# Nanobody interface review: YdhG-like domain-containing protein

The target is a YdhG-like domain-containing protein.

Target sequence: MNPAENYILDQPEPFRGILLHLQSVIERTVPDVDLKFKYKIPFYYINGSPFCYLNQSKNYIDLGFWKAAHLTVHQELMITEGRKVMKSLRYTSLESVNDSVLTEVLKEAYAVRNAKFYR

Starting nanobody, numbered sequentially along the chain: QGQLVESGGGLVQPGGSLRLSCADAGSLFFSYDFAWYRQAPGKERELVARISMNGGTDYADFVKGRFTISRDNAKSTLYLQMNSLKPEDTAMYYCARGTFTFDLSDFYWGQGTRVTVSA

Predicted starting complex, target first:
Amino acid sequence: MNPAENYILDQPEPFRGILLHLQSVIERTVPDVDLKFKYKIPFYYINGSPFCYLNQSKNYIDLGFWKAAHLTVHQELMITEGRKVMKSLRYTSLESVNDSVLTEVLKEAYAVRNAKFYR
Amino acid sequence: QGQLVESGGGLVQPGGSLRLSCADAGSLFFSYDFAWYRQAPGKERELVARISMNGGTDYADFVKGRFTISRDNAKSTLYLQMNSLKPEDTAMYYCARGTFTFDLSDFYWGQGTRVTVSA
């Protein structure tokens, strides 16, 4: 089994449910994603380049974006935690996932996927 | 986020070399900027070197080319190569991650490793 799938399936609730939902939305919304396991977490690639990643920490799940410097939509919801580039959407429950916000950020991330790492 | 653990300190003669390591147990090392700070007895912590996510580096003036900061994202490890050591370099050395602004209370710190340079 793919190590990224094992990571997701081995999580306790509520994290497992959040991760499965995020995986479903990402794979529906973003064409040609490839799920890998890198830095001990699920990492989505497009054409060999990093796109986004899923991380469980403390009481939450982060969906982090690689080209986050170029994102403009829903920036008031993005978590930086002392990072200059990387930003994430953060979820503590499945009920808190707003699919409209999630889809809009994913679509913009896809649109900027080939931009340079820094702005 | 994982704990930061420094190692590689010790007793060394003037002119000698040491390589400090800082291991990050967490999975998001690749997404952070890092720094080395030092604190001599009775003094405030002072910046030694910084390294950005993309590998850009910045050094305190007192380093004068003697130290080199580096990172290995695959091993989640930060390094400080210290050459031409002087008694004035005797201090506790700390690794840190954060925005590296004015407020040291925003930083996440390791436990420190002691460097003693004795004549």

All structures here are modelled, and every effect on binding is computed from them, not measured.

## CDR3 and the aromatic residues of CDR1

The first mutant combines T99→G and L104→E in the binder's CDR3, and its predicted binding is essentially unchanged. T99 rests against target G82, a contact that glycine gives up, while neither residue at 104 keeps hold of the target. The threonine contact therefore seems to matter little, and the starting sequence remains the working design.

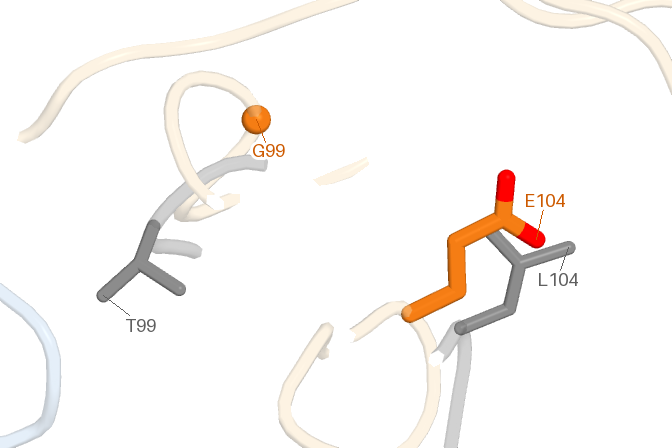
T99→G and L104→E, with the old binder overlaid on the new pose, old side chains gray and new ones orange; target residues, otherwise blue, are too distant to appear. Each close-up shows one of several predicted models, with close polar atoms joined by dashes; the discussion ignores those that don't recur across predictions.

With Y32→Q in CDR1, the nanobody is predicted to bind much more weakly. The tyrosine lies against target R83, whereas the glutamine mutant has no reliable bound arrangement. An aromatic ring offers an arginine a broad, flat surface, which a flexible amide probably cannot replace.

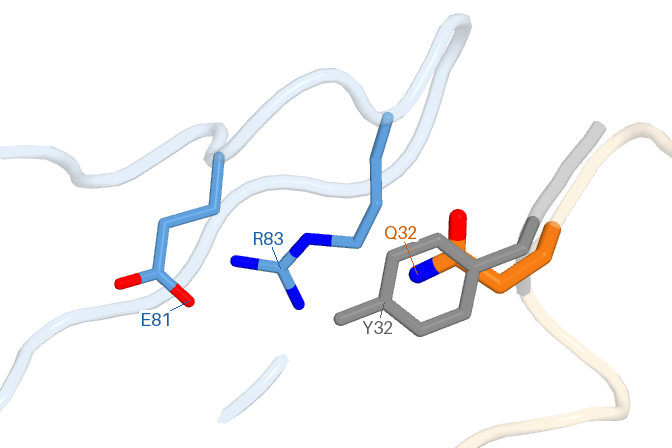
Y32→Q beside target E81 and R83.

The paired CDR1 replacements F30→L and S31→V are predicted to destabilize the complex severely. F30 sits among target Y39, I41, F43, Y53 and W66, and S31 touches target M86. The mutant cannot be placed with confidence. Leucine may fill this largely aromatic pocket poorly, or valine may crowd its neighbors, but the pair does not separate these effects.

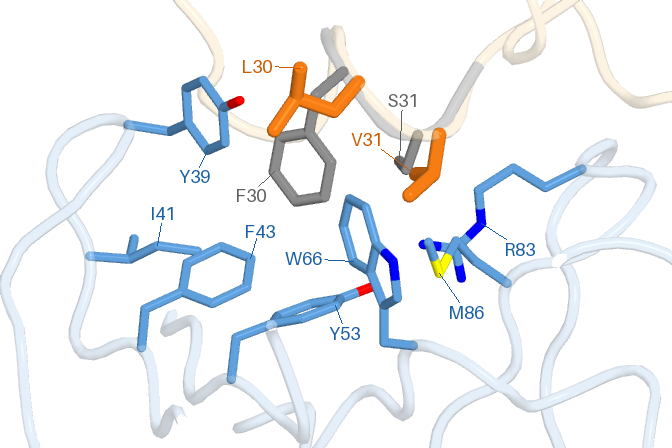
F30→L and S31→V overlaid on the earlier pose, with target Y39, I41, F43, Y53, W66, R83 and M86.

Y32→D also brings a large drop in predicted binding. The ring that met target R83 is gone, and no dependable pose emerges. Aspartate might look like a natural partner for arginine, but the result suggests that opposite charge cannot stand in for the reach and surface of tyrosine.

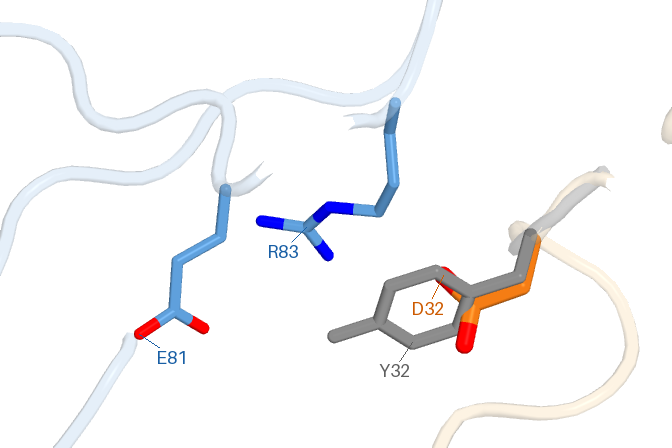
Y32→D overlaid on the earlier pose, near target E81 and R83.

## CDR2, CDR3 and the target's loops

A mutant carrying M53→F in CDR2 and F102→E in CDR3 is predicted to bind more tightly. M53 contacts target W66, M86 and F117; phenylalanine leaves W66, keeps M86 and F117, and adds V85 and Y118. Binder F30 also reaches target M86, while binder N54 loses its hydrogen bond and packing with target Y118.

Position 102 has no persistent contact before or after. A rigid ring fitting the hydrophobic patch is thus the likelier explanation, though it is not isolated. Both replacements enter the working design.

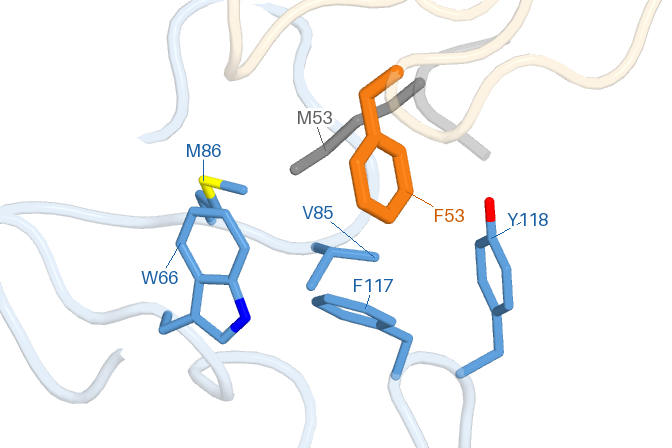
M53→F among target W66, V85, M86, F117 and Y118.

F100→D, in CDR3, is predicted to stabilize the complex. The phenylalanine has no lasting target contact, but aspartate settles against target G82 and K84 and forms a backbone-to-backbone hydrogen bond with G82. A small acidic residue plausibly lets CDR3 approach this lysine-bearing loop closely enough for the main chains to pair. D100 is carried forward.

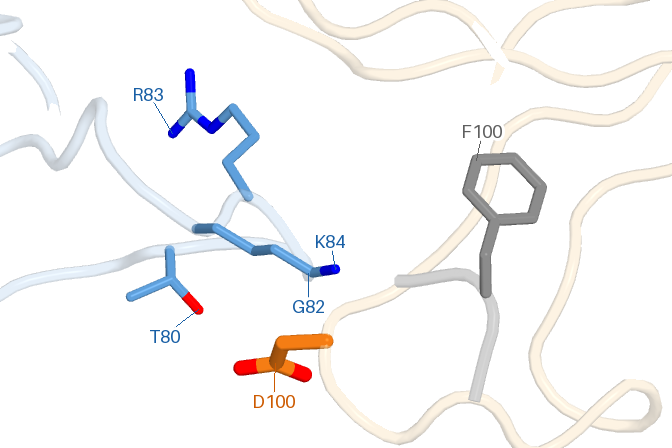
F100→D, with the old binder overlaid on the new pose, beside target T80, G82, R83 and K84.

Together, S27→D in CDR1, N54→D in CDR2 and G98→L in CDR3 give tighter predicted binding. Where serine only grazes target N55 and S57, D27 hydrogen-bonds to S57. N54 is in marginal contact with target F117 and Y118, whereas D54 rests against F117. Position 98 just brushes target G82 either way, and binder Y32 loses a hydrogen bond to target E81. The firmer contacts at 27 and 54 may explain the gain, but no replacement can be credited alone. All three join the working design.

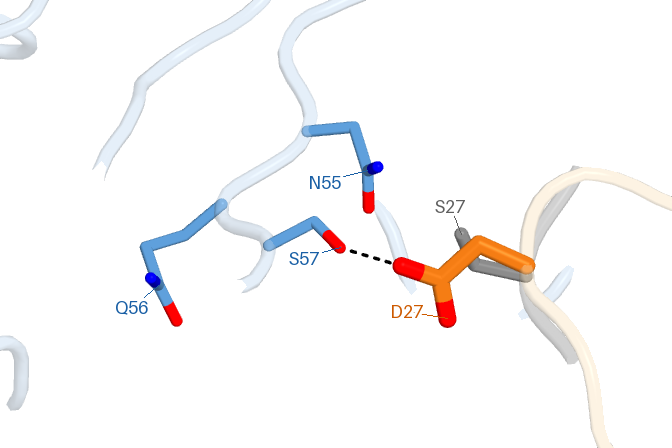
S27→D beside target N55, Q56 and S57.

The mutant with F53→T and T99→R is predicted to bind more weakly. F53 covers target V85, M86 and F117, of which the smaller threonine reaches only F117. R99 skims target E81 and G82, adding little to the faint G82 contact of T99. Binder D54 gains target Y118, but binder Y32 and D100 lose their packing with target E81 and G82, respectively. A salt bridge that the working design makes from E102 to target K84 also disappears. Reduced hydrophobic coverage and a disturbed CDR3 could both contribute.

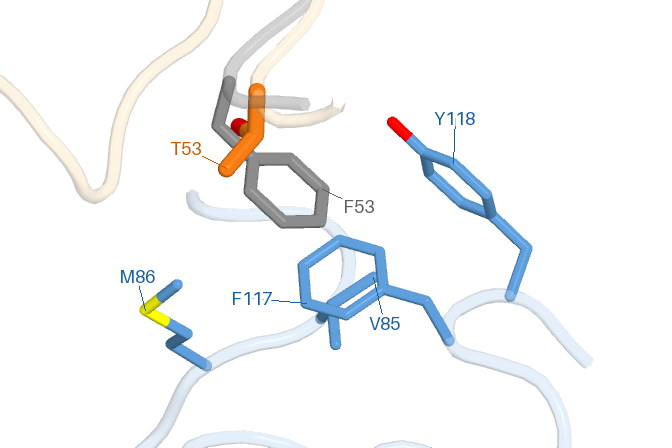
F53→T with target V85, M86, F117 and Y118.

## The rings at binder positions 30, 32 and 53

Y32→W is predicted to destabilize the complex. Tyrosine lies against target E81 and R83; tryptophan keeps R83 but trades E81 for G82, and binder F53 picks up target Y118. Unlike glutamine and aspartate on the starting sequence, tryptophan preserves a defined pose. The site appears to favor an aromatic ring, with tyrosine the better fit.

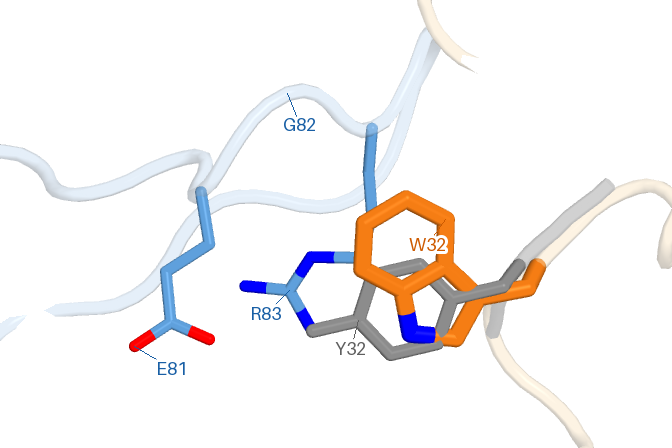
Y32→W against target E81, G82 and R83.

Combining S31→T, Y32→W and F53→Y weakens predicted binding greatly. T31 still touches target M86 but lacks the hydrogen bond that serine makes to target R83. W32 meets target E81, G82 and R83. The new tyrosine at 53 keeps target V85 and F117 while exchanging M86 for Y118, and binder F30 loses target M86 too. Added bulk at all three sites may loosen the fit around that methionine.

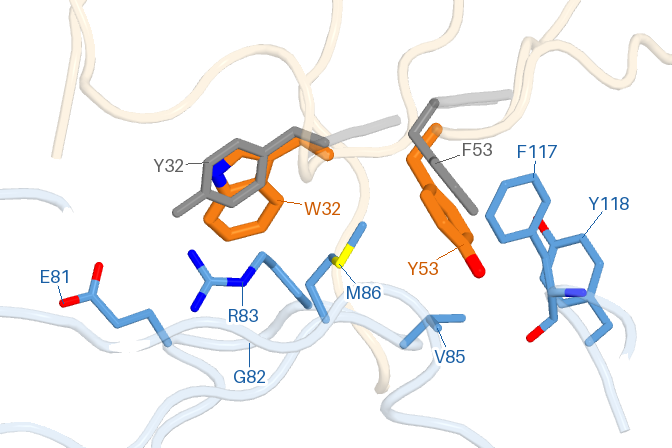
F53→Y and Y32→W with target E81, G82, R83, V85, M86, F117 and Y118.

On its own, F30→L is predicted to make the nanobody bind far more weakly. In the working design, F30 contacts target Y39, I41, F43, Y53, W66 and M86; with leucine, the binder has no trustworthy placement. Hydrophobicity alone seems insufficient here, probably because a shorter, branched side chain cannot meet the surrounding rings as phenylalanine does.

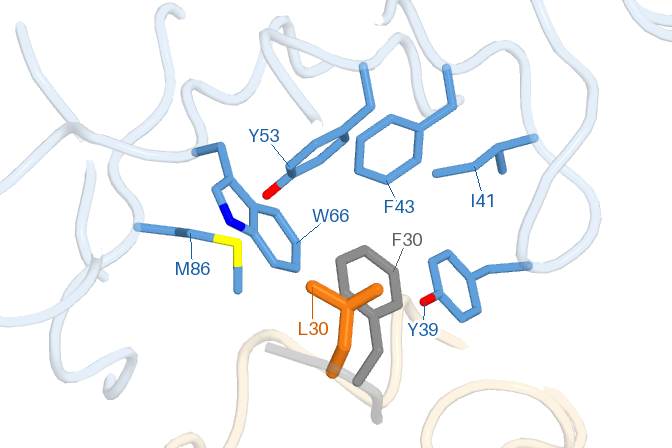
F30→L among target Y39, I41, F43, Y53, W66 and M86.

## Around target R83, K84 and M86

A large predicted destabilization follows S31→A, T99→G and E102→P. Alanine touches target R83 and M86 but has no hydroxyl for the hydrogen bond to R83, and proline removes the salt bridge to target K84. G99 exchanges a glancing contact with target G82 for a backbone hydrogen bond to K84. Binder D100 still bonds to the backbone of target G82, but loses its main-chain pairing and packing there, while binder Y32 shifts from target E81 to G82. The new contacts apparently fail to repay these losses.

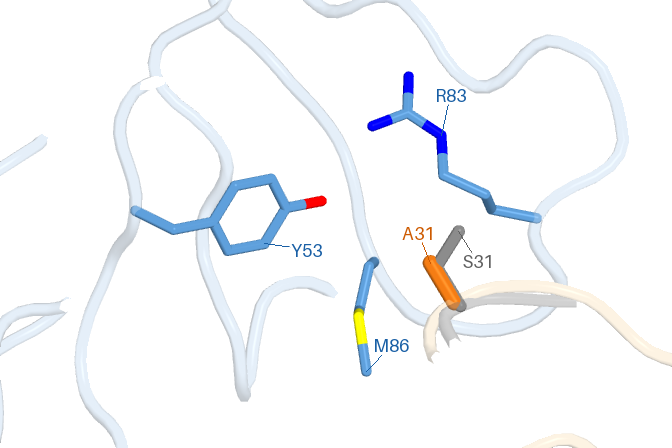
S31→A near target Y53, R83 and M86.

The single mutant F53→Y is predicted to bind much more weakly. Its ring retains target V85 and M86 but loses F117, and binder Y32 parts from target E81. Since the only addition is a hydroxyl, the patch may lack the room or the polar partner that this group needs. This replacement could also account for much of the loss in the earlier triple mutant containing it.

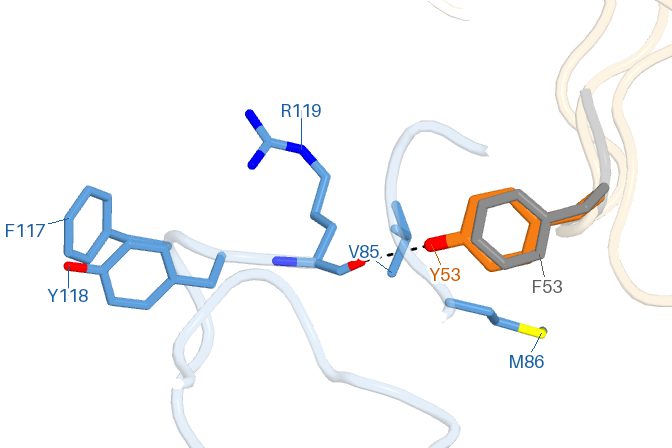
F53→Y with target V85, M86, F117, Y118 and R119.

S31→A with L104→P is predicted to destabilize the complex. Alanine again sits against target R83 and M86 without serine's hydrogen bond, and position 104 has no stable contact as either residue. Binder Y32 moves its packing from target E81 to G82 while bonding to the E81 backbone, and binder D33 gains contact with target K84. The missing hydroxyl is a plausible cause, although proline could also alter the shape of CDR3.

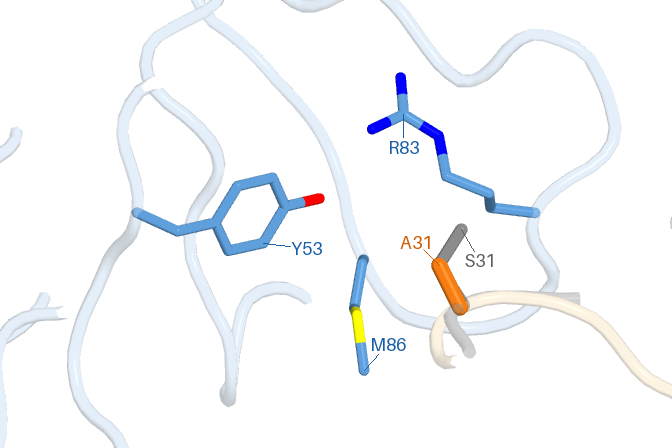
S31→A beside target Y53, R83 and M86.

## CDR1 in and around the aromatic pocket

Predicted binding falls steeply with F30→V in CDR1 and S52→F in CDR2. F30 normally fills the aromatic pocket and S52 only brushes target Y118, but the mutant's pose is too uncertain to assign contacts. Valine is smaller even than leucine, so an underfilled pocket is a reasonable inference. The separate effect of F52 is unknown.

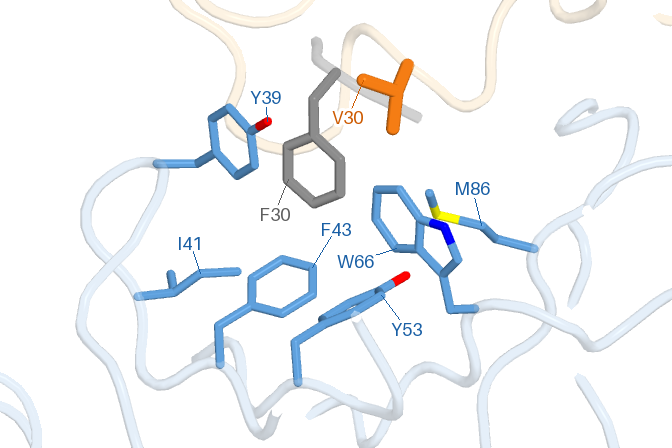
F30→V among target Y39, I41, F43, Y53, W66 and M86.

S31→F is predicted to destabilize the complex strongly. Serine fits against target M86 and bonds to target R83, whereas the phenylalanine mutant finds no convincing pose. A large ring removes the hydroxyl and probably crowds the space next to binder F30.

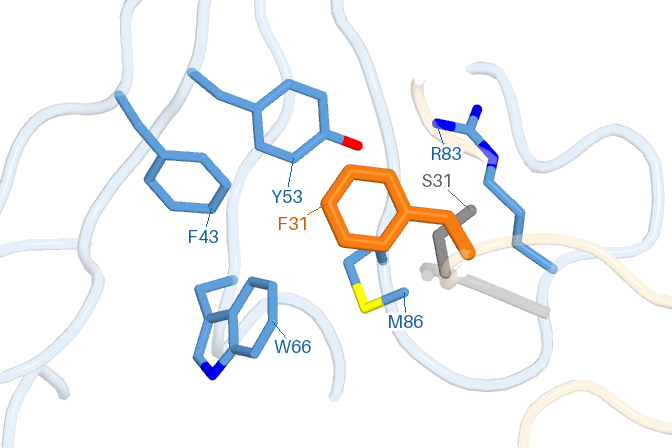
S31→F with target F43, Y53, W66, R83 and M86.

The mutant bearing D27→S, S31→A and D100→L is predicted to bind far more weakly. Position 27 switches its hydrogen bond from target S57 to N55. A31 touches target R83 without bonding to it and loses M86. L100 stays against target K84 but gives up G82, including the backbone pairing. Elsewhere, binder D33 gains a salt bridge to target K84, and binder Y32 trades packing with target E81 for a bond to its backbone and contact with G82. These gains seem too small to offset changes at several polar anchors.

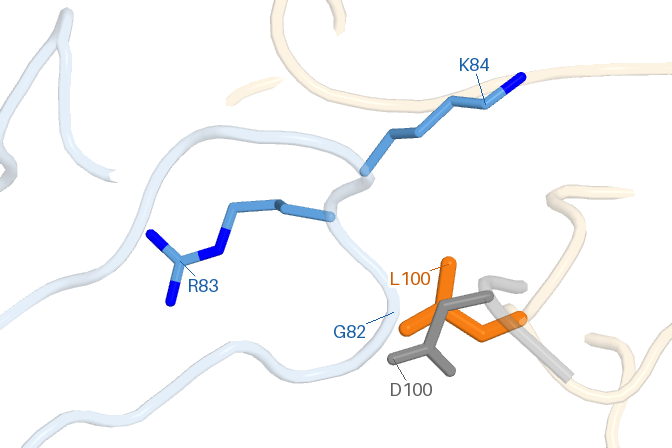
D100→L beside target G82, R83 and K84.

Much weaker binding is also predicted for D27→L with F30→Y. Leucine cannot reproduce the side-chain hydrogen bond from D27 to target S57, and tyrosine adds a hydroxyl to the ring that occupies the aromatic pocket. No reliable pose results, so contacts cannot show which replacement costs more.

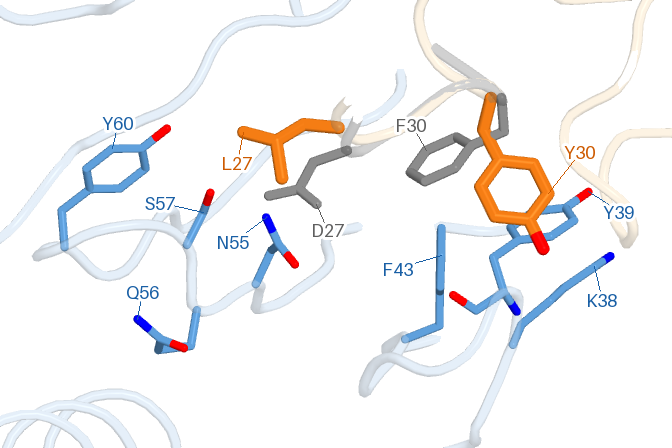
F30→Y and D27→L overlaid on the earlier pose, with target K38, Y39, F43, N55, Q56, S57 and Y60.

S31→Y and E102→Q together are predicted to destabilize the complex greatly. They replace the serine that bonds to target R83 and touches M86, and remove the charge that pairs with target K84. The mutant's placement is unresolved. Crowding at 31 would agree with the phenylalanine result, though the lost charge may contribute.

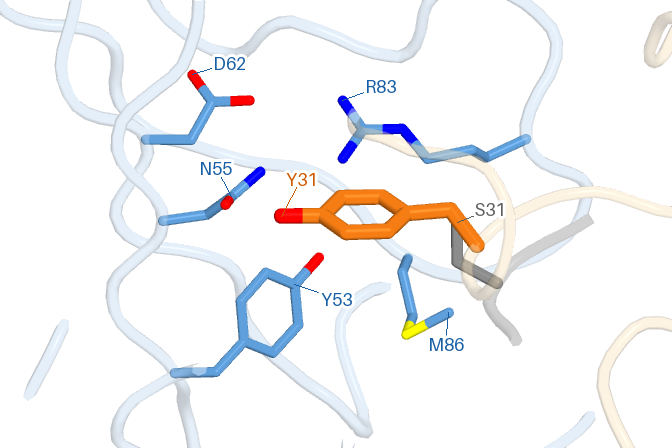
S31→Y near target Y53, N55, D62, R83 and M86.

## The whole interface

The best design of the series carries S27→D, M53→F, N54→D, G98→L, F100→D and F102→E. It is predicted to bind far more tightly than the starting nanobody, with moderate confidence in its modelled interface.

Its sequence: QGQLVESGGGLVQPGGSLRLSCADAGDLFFSYDFAWYRQAPGKERELVARISFDGGTDYADFVKGRFTISRDNAKSTLYLQMNSLKPEDTAMYYCARLTDTEDLSDFYWGQGTRVTVSA

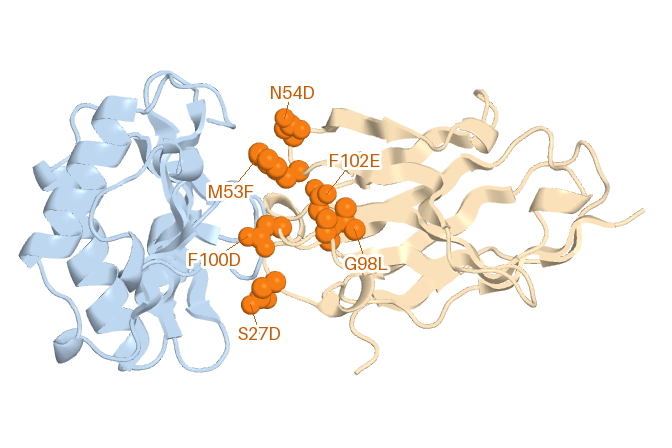
The final complex, with the target pale blue, the binder pale orange and side chains that differ from the start as orange spheres.

The predictions favor a binder anchored by CDR1, with phenylalanine at 30 in the pocket formed by target Y39, I41, F43, Y53, W66 and M86. Beside it, they prefer a small hydrogen-bonding serine at 31 for target R83, and tyrosine at 32 against target E81 and R83. In CDR2, phenylalanine at 53 best suits the hydrophobic patch of target V85, M86 and F117.

Around this core, the favored design is acidic. Binder D100 meets target G82 and K84, E102 pairs with target K84, D27 bonds to target S57, and D54 rests against target F117. Of these, only D100 has its benefit shown in isolation. Binder L28, against target Y53 and N55, and framework N73, against target Y39, remain untested, while the side chains at 98, 99 and 104 make little direct contact.

The predictions argue against smaller aliphatic residues at 30, bulky rings at 31, glutamine, aspartate or tryptophan at 32, and tyrosine at 53. Combined mutants add less certain warnings against tyrosine at 30, alanine at 31, threonine at 53 and removing the acidic residues that face target K84.